# A minibinder against a winged helix-turn-helix protein

The binder covers a surface of a winged helix-turn-helix domain-containing protein made of two helices and their neighboring loops. This surface offers serine and threonine hydroxyls, a tryptophan ring and several charged side chains, which the 92-residue minibinder meets with strands, helices and loops of its own.

Target sequence: MKRGRPAIRNLMHDTILSVLTETQVPLTVSNLARFASEKTGRVLSWNTAQKYVQELVEVNKVQPITLPHSKEPGKEGLTVYTLKK

Starting binder: SNLTVDEVLNIAKRYLESEDGGRVRIRKRKHRVIIRSIDEIDDTRLRMIVSKSDLLEIAQANRGSAQGLVDELQDRYGKPYSAEEEGADDEQ

Predicted complex (target, then binder):
């Protein structure tokens, strides 16, 4: 797995956590990418946002919530993310 | 006027390329499409595999909004993939 630059990675990690703290609702990767881009003035792609969110999940700062797929209950549904507490 | 699969794919491709600055490649199969994007800056790789019927339903639900179309595609179907996995998805 290719790692991002440390300063940008840390900025985006902190920004994602701030967005989740300020909004107080679970958010999709698309939501996080857009809000973090707006707060930093830097473009955060969906791909890179997904990577950073997963890193935050791995260190137990964020937790995923997977919503059921409405058409096929056994299939993986939409995932949203919230602060771990 | 319903959108065709090709029209929906063009909308998604244009939006993805304008927002991410990366390259997007699309492969069409009999019943599904495979959309791959590679971020030019950090080489992150996204793959979306979606049936043509689901693609059209999502496009209709997000009519007039390229952002809405792409957001839903990415959030539901977006998966990271490696260069080693490239090609394997063509078998489905």

Nothing here has been made or tested, so all structures and binding effects are predictions. Each trial applies one or two swaps to the parent, the best design so far.

## Trial 1: Asp75→Asn

The Asp75→Asn variant is predicted to bind far worse. Asp75, on the binder's third helix, hydrogen-bonds to the target's Thr28, Ser30 and Trp46, and to the Ser30 backbone. With asparagine, the binder has no reliable placement. The amide is similar in size but neutral and partly a donor, which suggests that this cluster needs a charged acceptor.

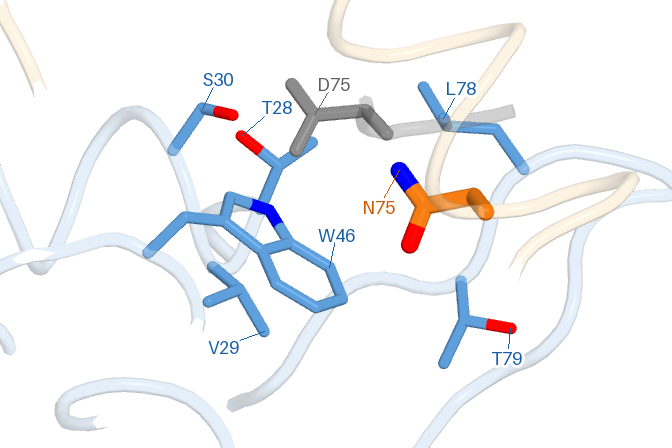
Asp75→Asn near target Thr28, Ser30 and Trp46, with the old side chain gray, the new one orange and target residues blue. In every panel, a dashed line is a polar contact in that particular model; the text goes by what most predictions agree on, which may be fewer bonds.

## Trial 2: Gln74→Leu

Once Gln74→Leu is made, the binder is expected to grip much more loosely than the parent. Gln74, also on the third helix, rests against target Trp46, while the variant finds no dependable docking position. Leucine often suits an aromatic neighbor, but its branched shape may fit poorly here.

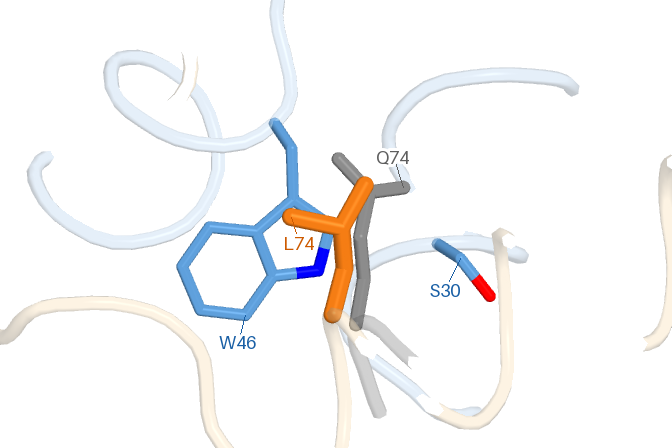
Gln74→Leu beside target Ser30 and Trp46.

## Trial 3: Tyr15→Arg

With Tyr15→Arg in place, predicted binding falls sharply. Tyr15, on the binder's first helix, only grazes target Arg34, yet the variant cannot be placed with confidence. So faint a contact explains little, though a positive charge near Arg34 may be unwelcome.

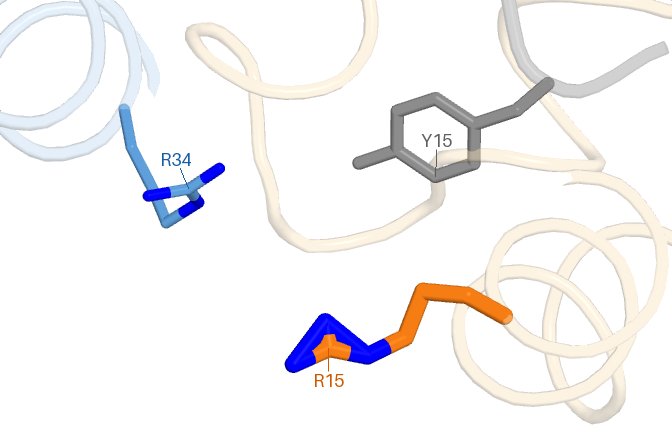
Tyr15→Arg, overlaid on the parent's pose, near target Arg34.

## Trial 4: Ser37→Val

Modeling suggests that the binder gains affinity upon Ser37→Val. Ser37, on its second strand, brushes target Asn47, whereas valine makes no lasting target contact. The contacts do not explain the gain, but valine favors strands and may steady the binder's sheet. This variant becomes the parent.

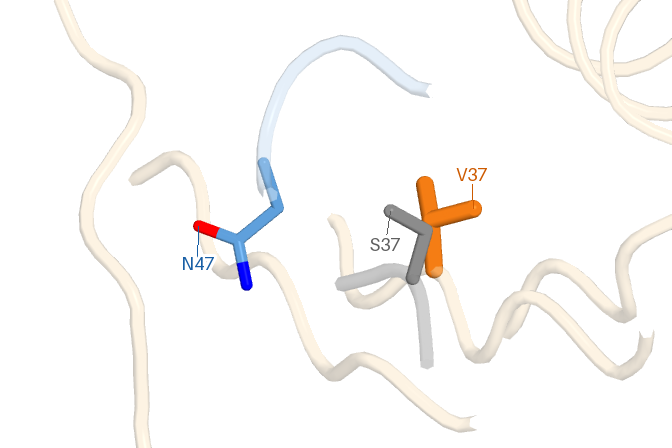
Ser37→Val near target Asn47.

## Trial 5: Leu46→Arg + Gln74→Met

The Leu46→Arg + Gln74→Met variant is predicted to bind far worse. The binder's Leu46, on its third strand, and Gln74 both lean on target Trp46, and changing them leaves the complex uncertain. Long replacements might crowd the ring, though neither can be blamed alone.

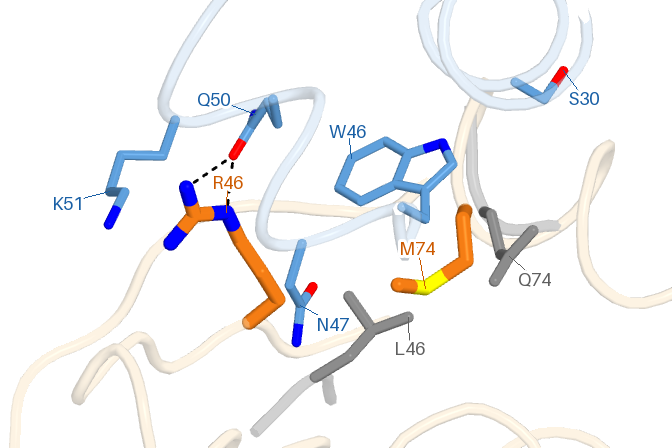
Leu46→Arg + Gln74→Met around target Trp46 and Asn47.

## Trial 6: Asp75→Glu + Pro80→Ile

Once Asp75→Glu + Pro80→Ile is made, the modeled grip is far looser, with no trustworthy binding position. In the parent, Asp75 holds its hydrogen-bond cluster, while the loop residue Pro80 just reaches target Asn47. Glutamate keeps the charge but may overshoot its partners, and losing proline could also loosen the loop.

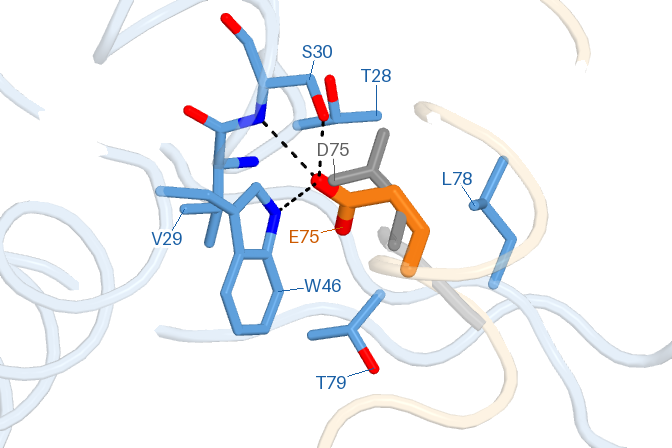
Asp75→Glu near target Thr28, Ser30 and Trp46.

## Trial 7: Thr44→Ser + Asp75→Glu

With Thr44→Ser + Asp75→Glu in place, computed binding drops steeply, and docking is again unresolved. Thr44, on the binder's third strand, lies against target Asn47, and serine removes its methyl group. Glutamate, shared with the previous trial, is the likelier cause, although it is never tried alone.

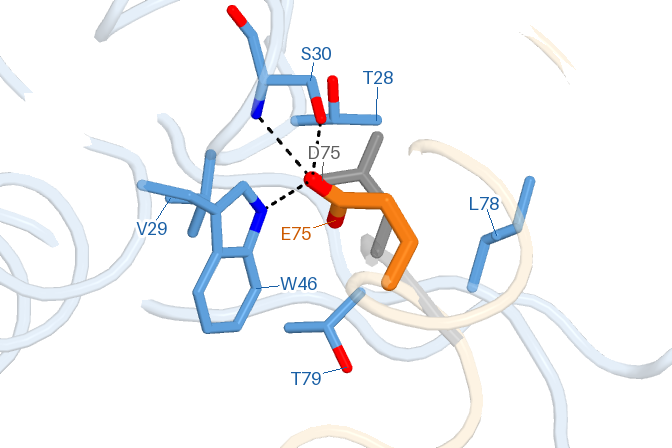
Asp75→Glu among target Thr28, Val29, Ser30 and Trp46.

## Trial 8: Asp43→Tyr + Asp75→Val

Modeling suggests a large loss of affinity upon Asp43→Tyr + Asp75→Val, with no clear bound arrangement. The binder's third-strand Asp43 has no regular target contact to lose. Valine cannot accept Asp75's hydrogen bonds, a plausible cause, though the tyrosine may contribute.

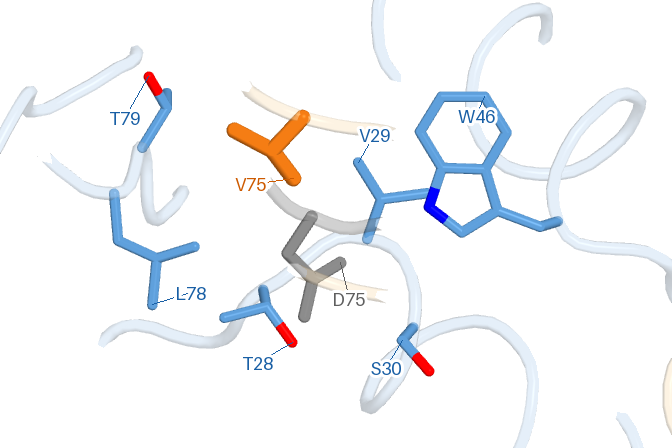
Asp75→Val facing target Thr28, Ser30 and Trp46.

## Trial 9: Gln67→His

The Gln67→His variant is predicted to bind worse. Gln67, on the binder's third helix, lies along target Arg34, and histidine loses that contact. A flexible glutamine probably follows the arginine better than a ring can. A new contact between binder Asp20 and target Ser45 does not make up the difference.

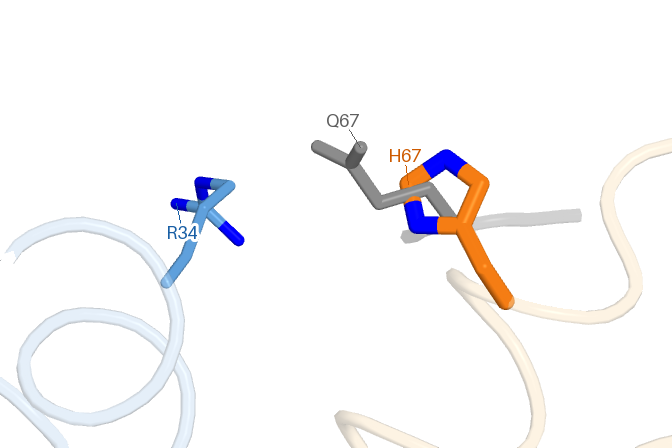
Gln67→His beside target Arg34.

## Trial 10: Asp42→Gly + Asp75→Ser

Once Asp42→Gly + Asp75→Ser is made, the binder is expected to hold much more loosely, and its placement is unreliable. The parent's loop residue Asp42 hydrogen-bonds to target Ser45 and Thr48. Glycine removes that side chain, while a short, neutral serine probably cannot serve all of Asp75's partners.

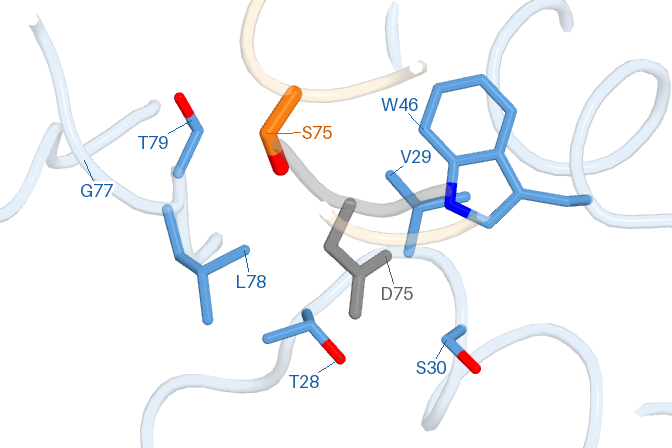
Asp75→Ser near target Thr28, Ser30 and Trp46.

## Trial 11: Asp71→Glu + Gly78→Ala

With Asp71→Glu + Gly78→Ala in place, predicted binding falls. On the binder's third helix, Glu71 keeps aspartate's contact with target Ser30 and its salt bridge to Arg34. In the following loop, Ala78 presses on target Trp46, which glycine only skims. These contacts do not explain the loss, and either added bulk could cause strain.

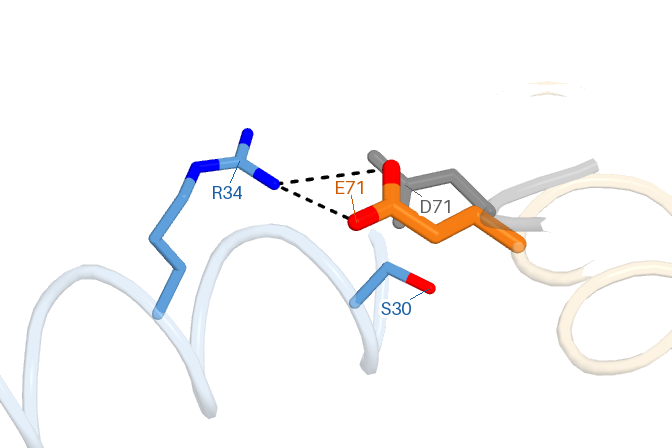
Asp71→Glu beside target Ser30 and Arg34.

## Trial 12: Tyr15→Asp + Asp71→Asn

Modeling suggests that the binder loses affinity upon Tyr15→Asp + Asp71→Asn. Its Asn71 still touches target Ser30 but has no charge to pair with Arg34, and Asp15 gives up tyrosine's faint contact with that arginine. The missing salt bridge is a reasonable suspect, but so is losing the tyrosine.

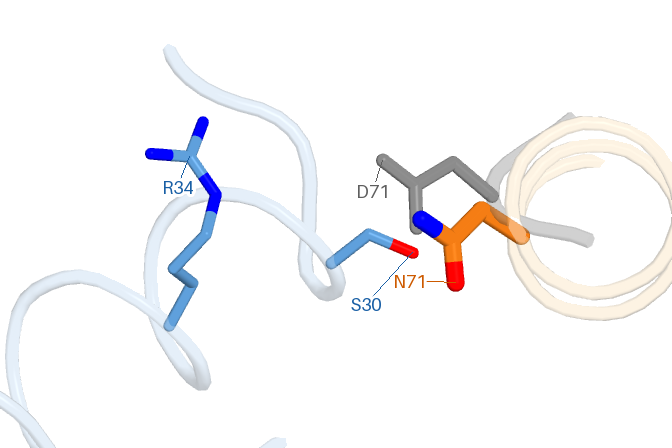
Asp71→Asn beside target Ser30 and Arg34.

## Trial 13: Ile41→Val

The Ile41→Val variant is predicted to bind about as well as the parent. Neither side chain at this binder loop position stays in contact with the target, so one carbon fewer probably matters little. The parent keeps isoleucine.

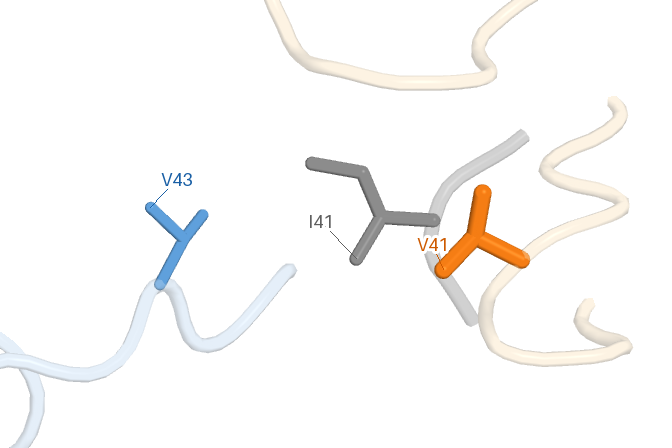
Ile41→Val near target Val43.

## Trial 14: Leu46→Ser + Asp54→His

Once Leu46→Ser + Asp54→His is made, the binder is expected to grip far more tightly. Its Ser46 keeps leucine's contact with target Trp46 and adds a hydrogen bond to Asn47. Binder Val37 and Thr44 also gain backbone hydrogen bonds to Asn47, so a smaller residue may let the sheet settle closer.

On the binder's second helix, His54 still touches target Lys75 but gives up aspartate's salt bridge. Neither swap is tried alone, so the credit belongs to the pair, and both enter the new parent.

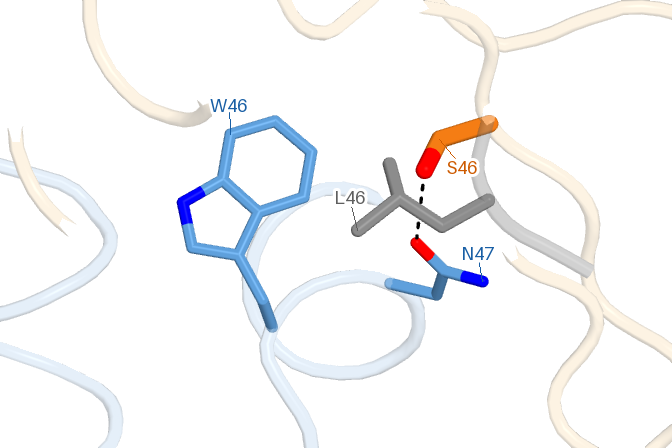
Leu46→Ser beside target Trp46 and Asn47.

## Trial 15: Asp42→Gln + Asp71→His

With Asp42→Gln + Asp71→His in place, computed binding falls. Binder Gln42 loses the hydrogen bond to target Thr48, only grazing it and Lys51. His71 still touches target Ser30 but loses both the hydrogen bond to it and the Arg34 salt bridge.

Binder Pro80 gains a contact with target Gln50, while Asp39, Thr44 and Ser46 lose links to target Ser45, Asn47 and Trp46, respectively. The two swaps seem to unsettle the wider interface.

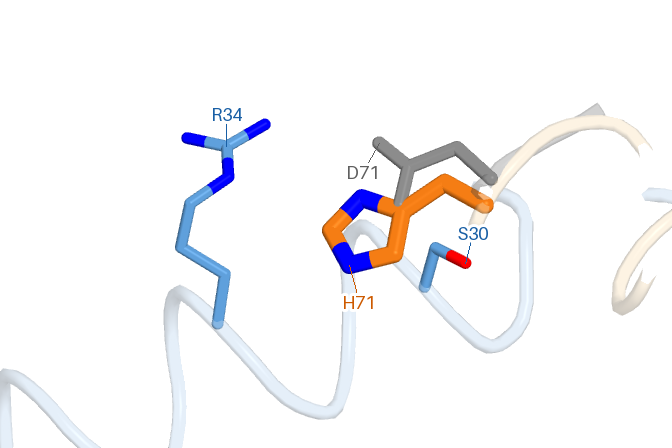
Asp71→His beside target Ser30 and Arg34.

## Trial 16: Tyr77→Pro

Modeling suggests that the binder loses much of its affinity upon Tyr77→Pro. Tyr77 rests on target Glu76, and the proline variant has no convincing bound position. Proline removes the ring and may distort the end of the helix that carries binder Asp75.

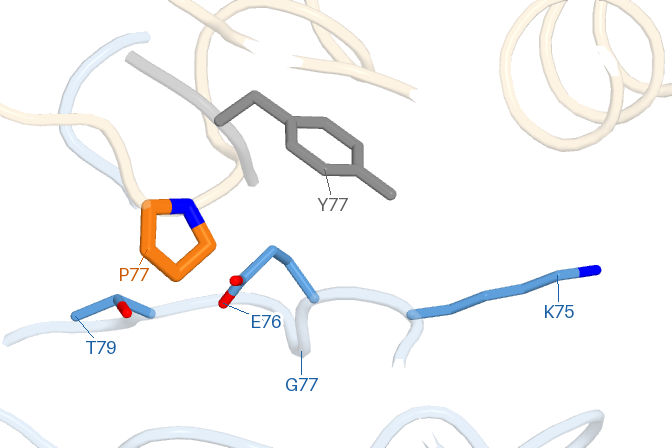
Tyr77→Pro, overlaid on the parent's pose, near target Lys75 and Glu76.

## Trial 17: Asp42→Asn

The Asp42→Asn variant is predicted to bind about as well. Asparagine trades the hydrogen bond to target Thr48 for a glancing touch, while binder His54 picks up target Gly74. That bond appears dispensable, which points toward positions 75 and 71 in the earlier pairs involving Asp42. The parent is unchanged.

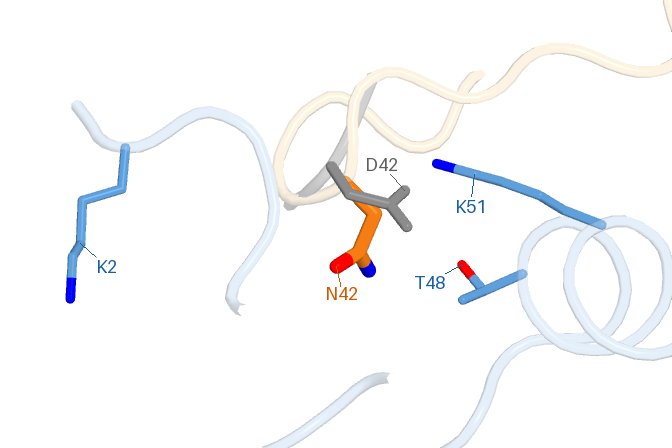
Asp42→Asn near target Thr48 and Lys51.

## Trial 18: Asp20→Glu

Once Asp20→Glu is made, the expected grip is about as tight as the parent's. Asp20, in a binder loop, only skims target Val43. The longer glutamate reaches target Ser45 and hydrogen-bonds to the Trp46 backbone, but these contacts bring no clear gain, and the swap is not kept.

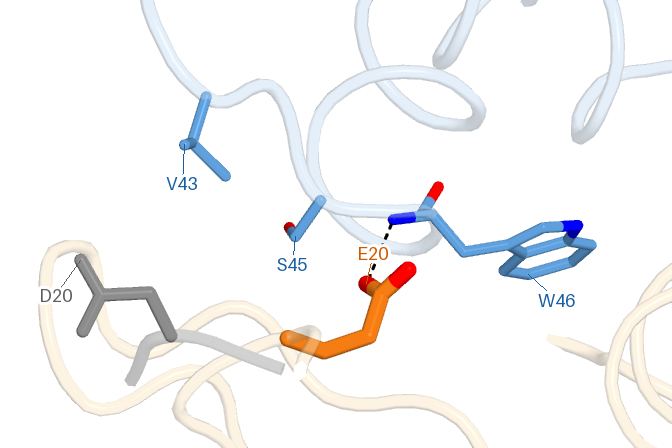
Asp20→Glu near target Val43, Ser45 and Trp46.

## The resulting design

The best design carries Ser37→Val + Leu46→Ser + Asp54→His. It is predicted to bind far better than the start, with a confidently modeled interface.

Final binder: SNLTVDEVLNIAKRYLESEDGGRVRIRKRKHRVIIRVIDEIDDTRSRMIVSKSHLLEIAQANRGSAQGLVDELQDRYGKPYSAEEEGADDEQ

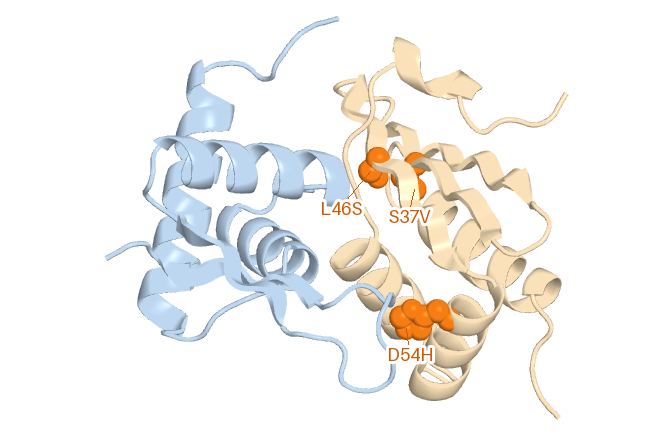
The final complex, with the target pale blue, the binder pale orange and the changed side chains as orange spheres.

## What this target wants

Above all, the predictions favor aspartate at binder position 75, a short, charged acceptor for target Thr28, Ser30 and Trp46. Every variant that replaces it fares far worse. Along the same helix, they favor Gln74 against target Trp46, Gln67 against Arg34 and Tyr77 against Glu76. Asp71, bridging to target Arg34, also looks worth keeping, though it is only changed in pairs.

On the binder's sheet, the predictions favor strand-forming Val37 and a small, polar Ser46, the latter tried only with His54. In this arrangement, binder positions 37, 44 and 46 all hydrogen-bond to target Asn47.

Binder positions 20, 41 and 42 tolerate conservative swaps without predicted benefit. The modeled results argue against arginine at 15, leucine at 74, histidine at 67 and proline at 77, and tentatively against added bulk around target Trp46.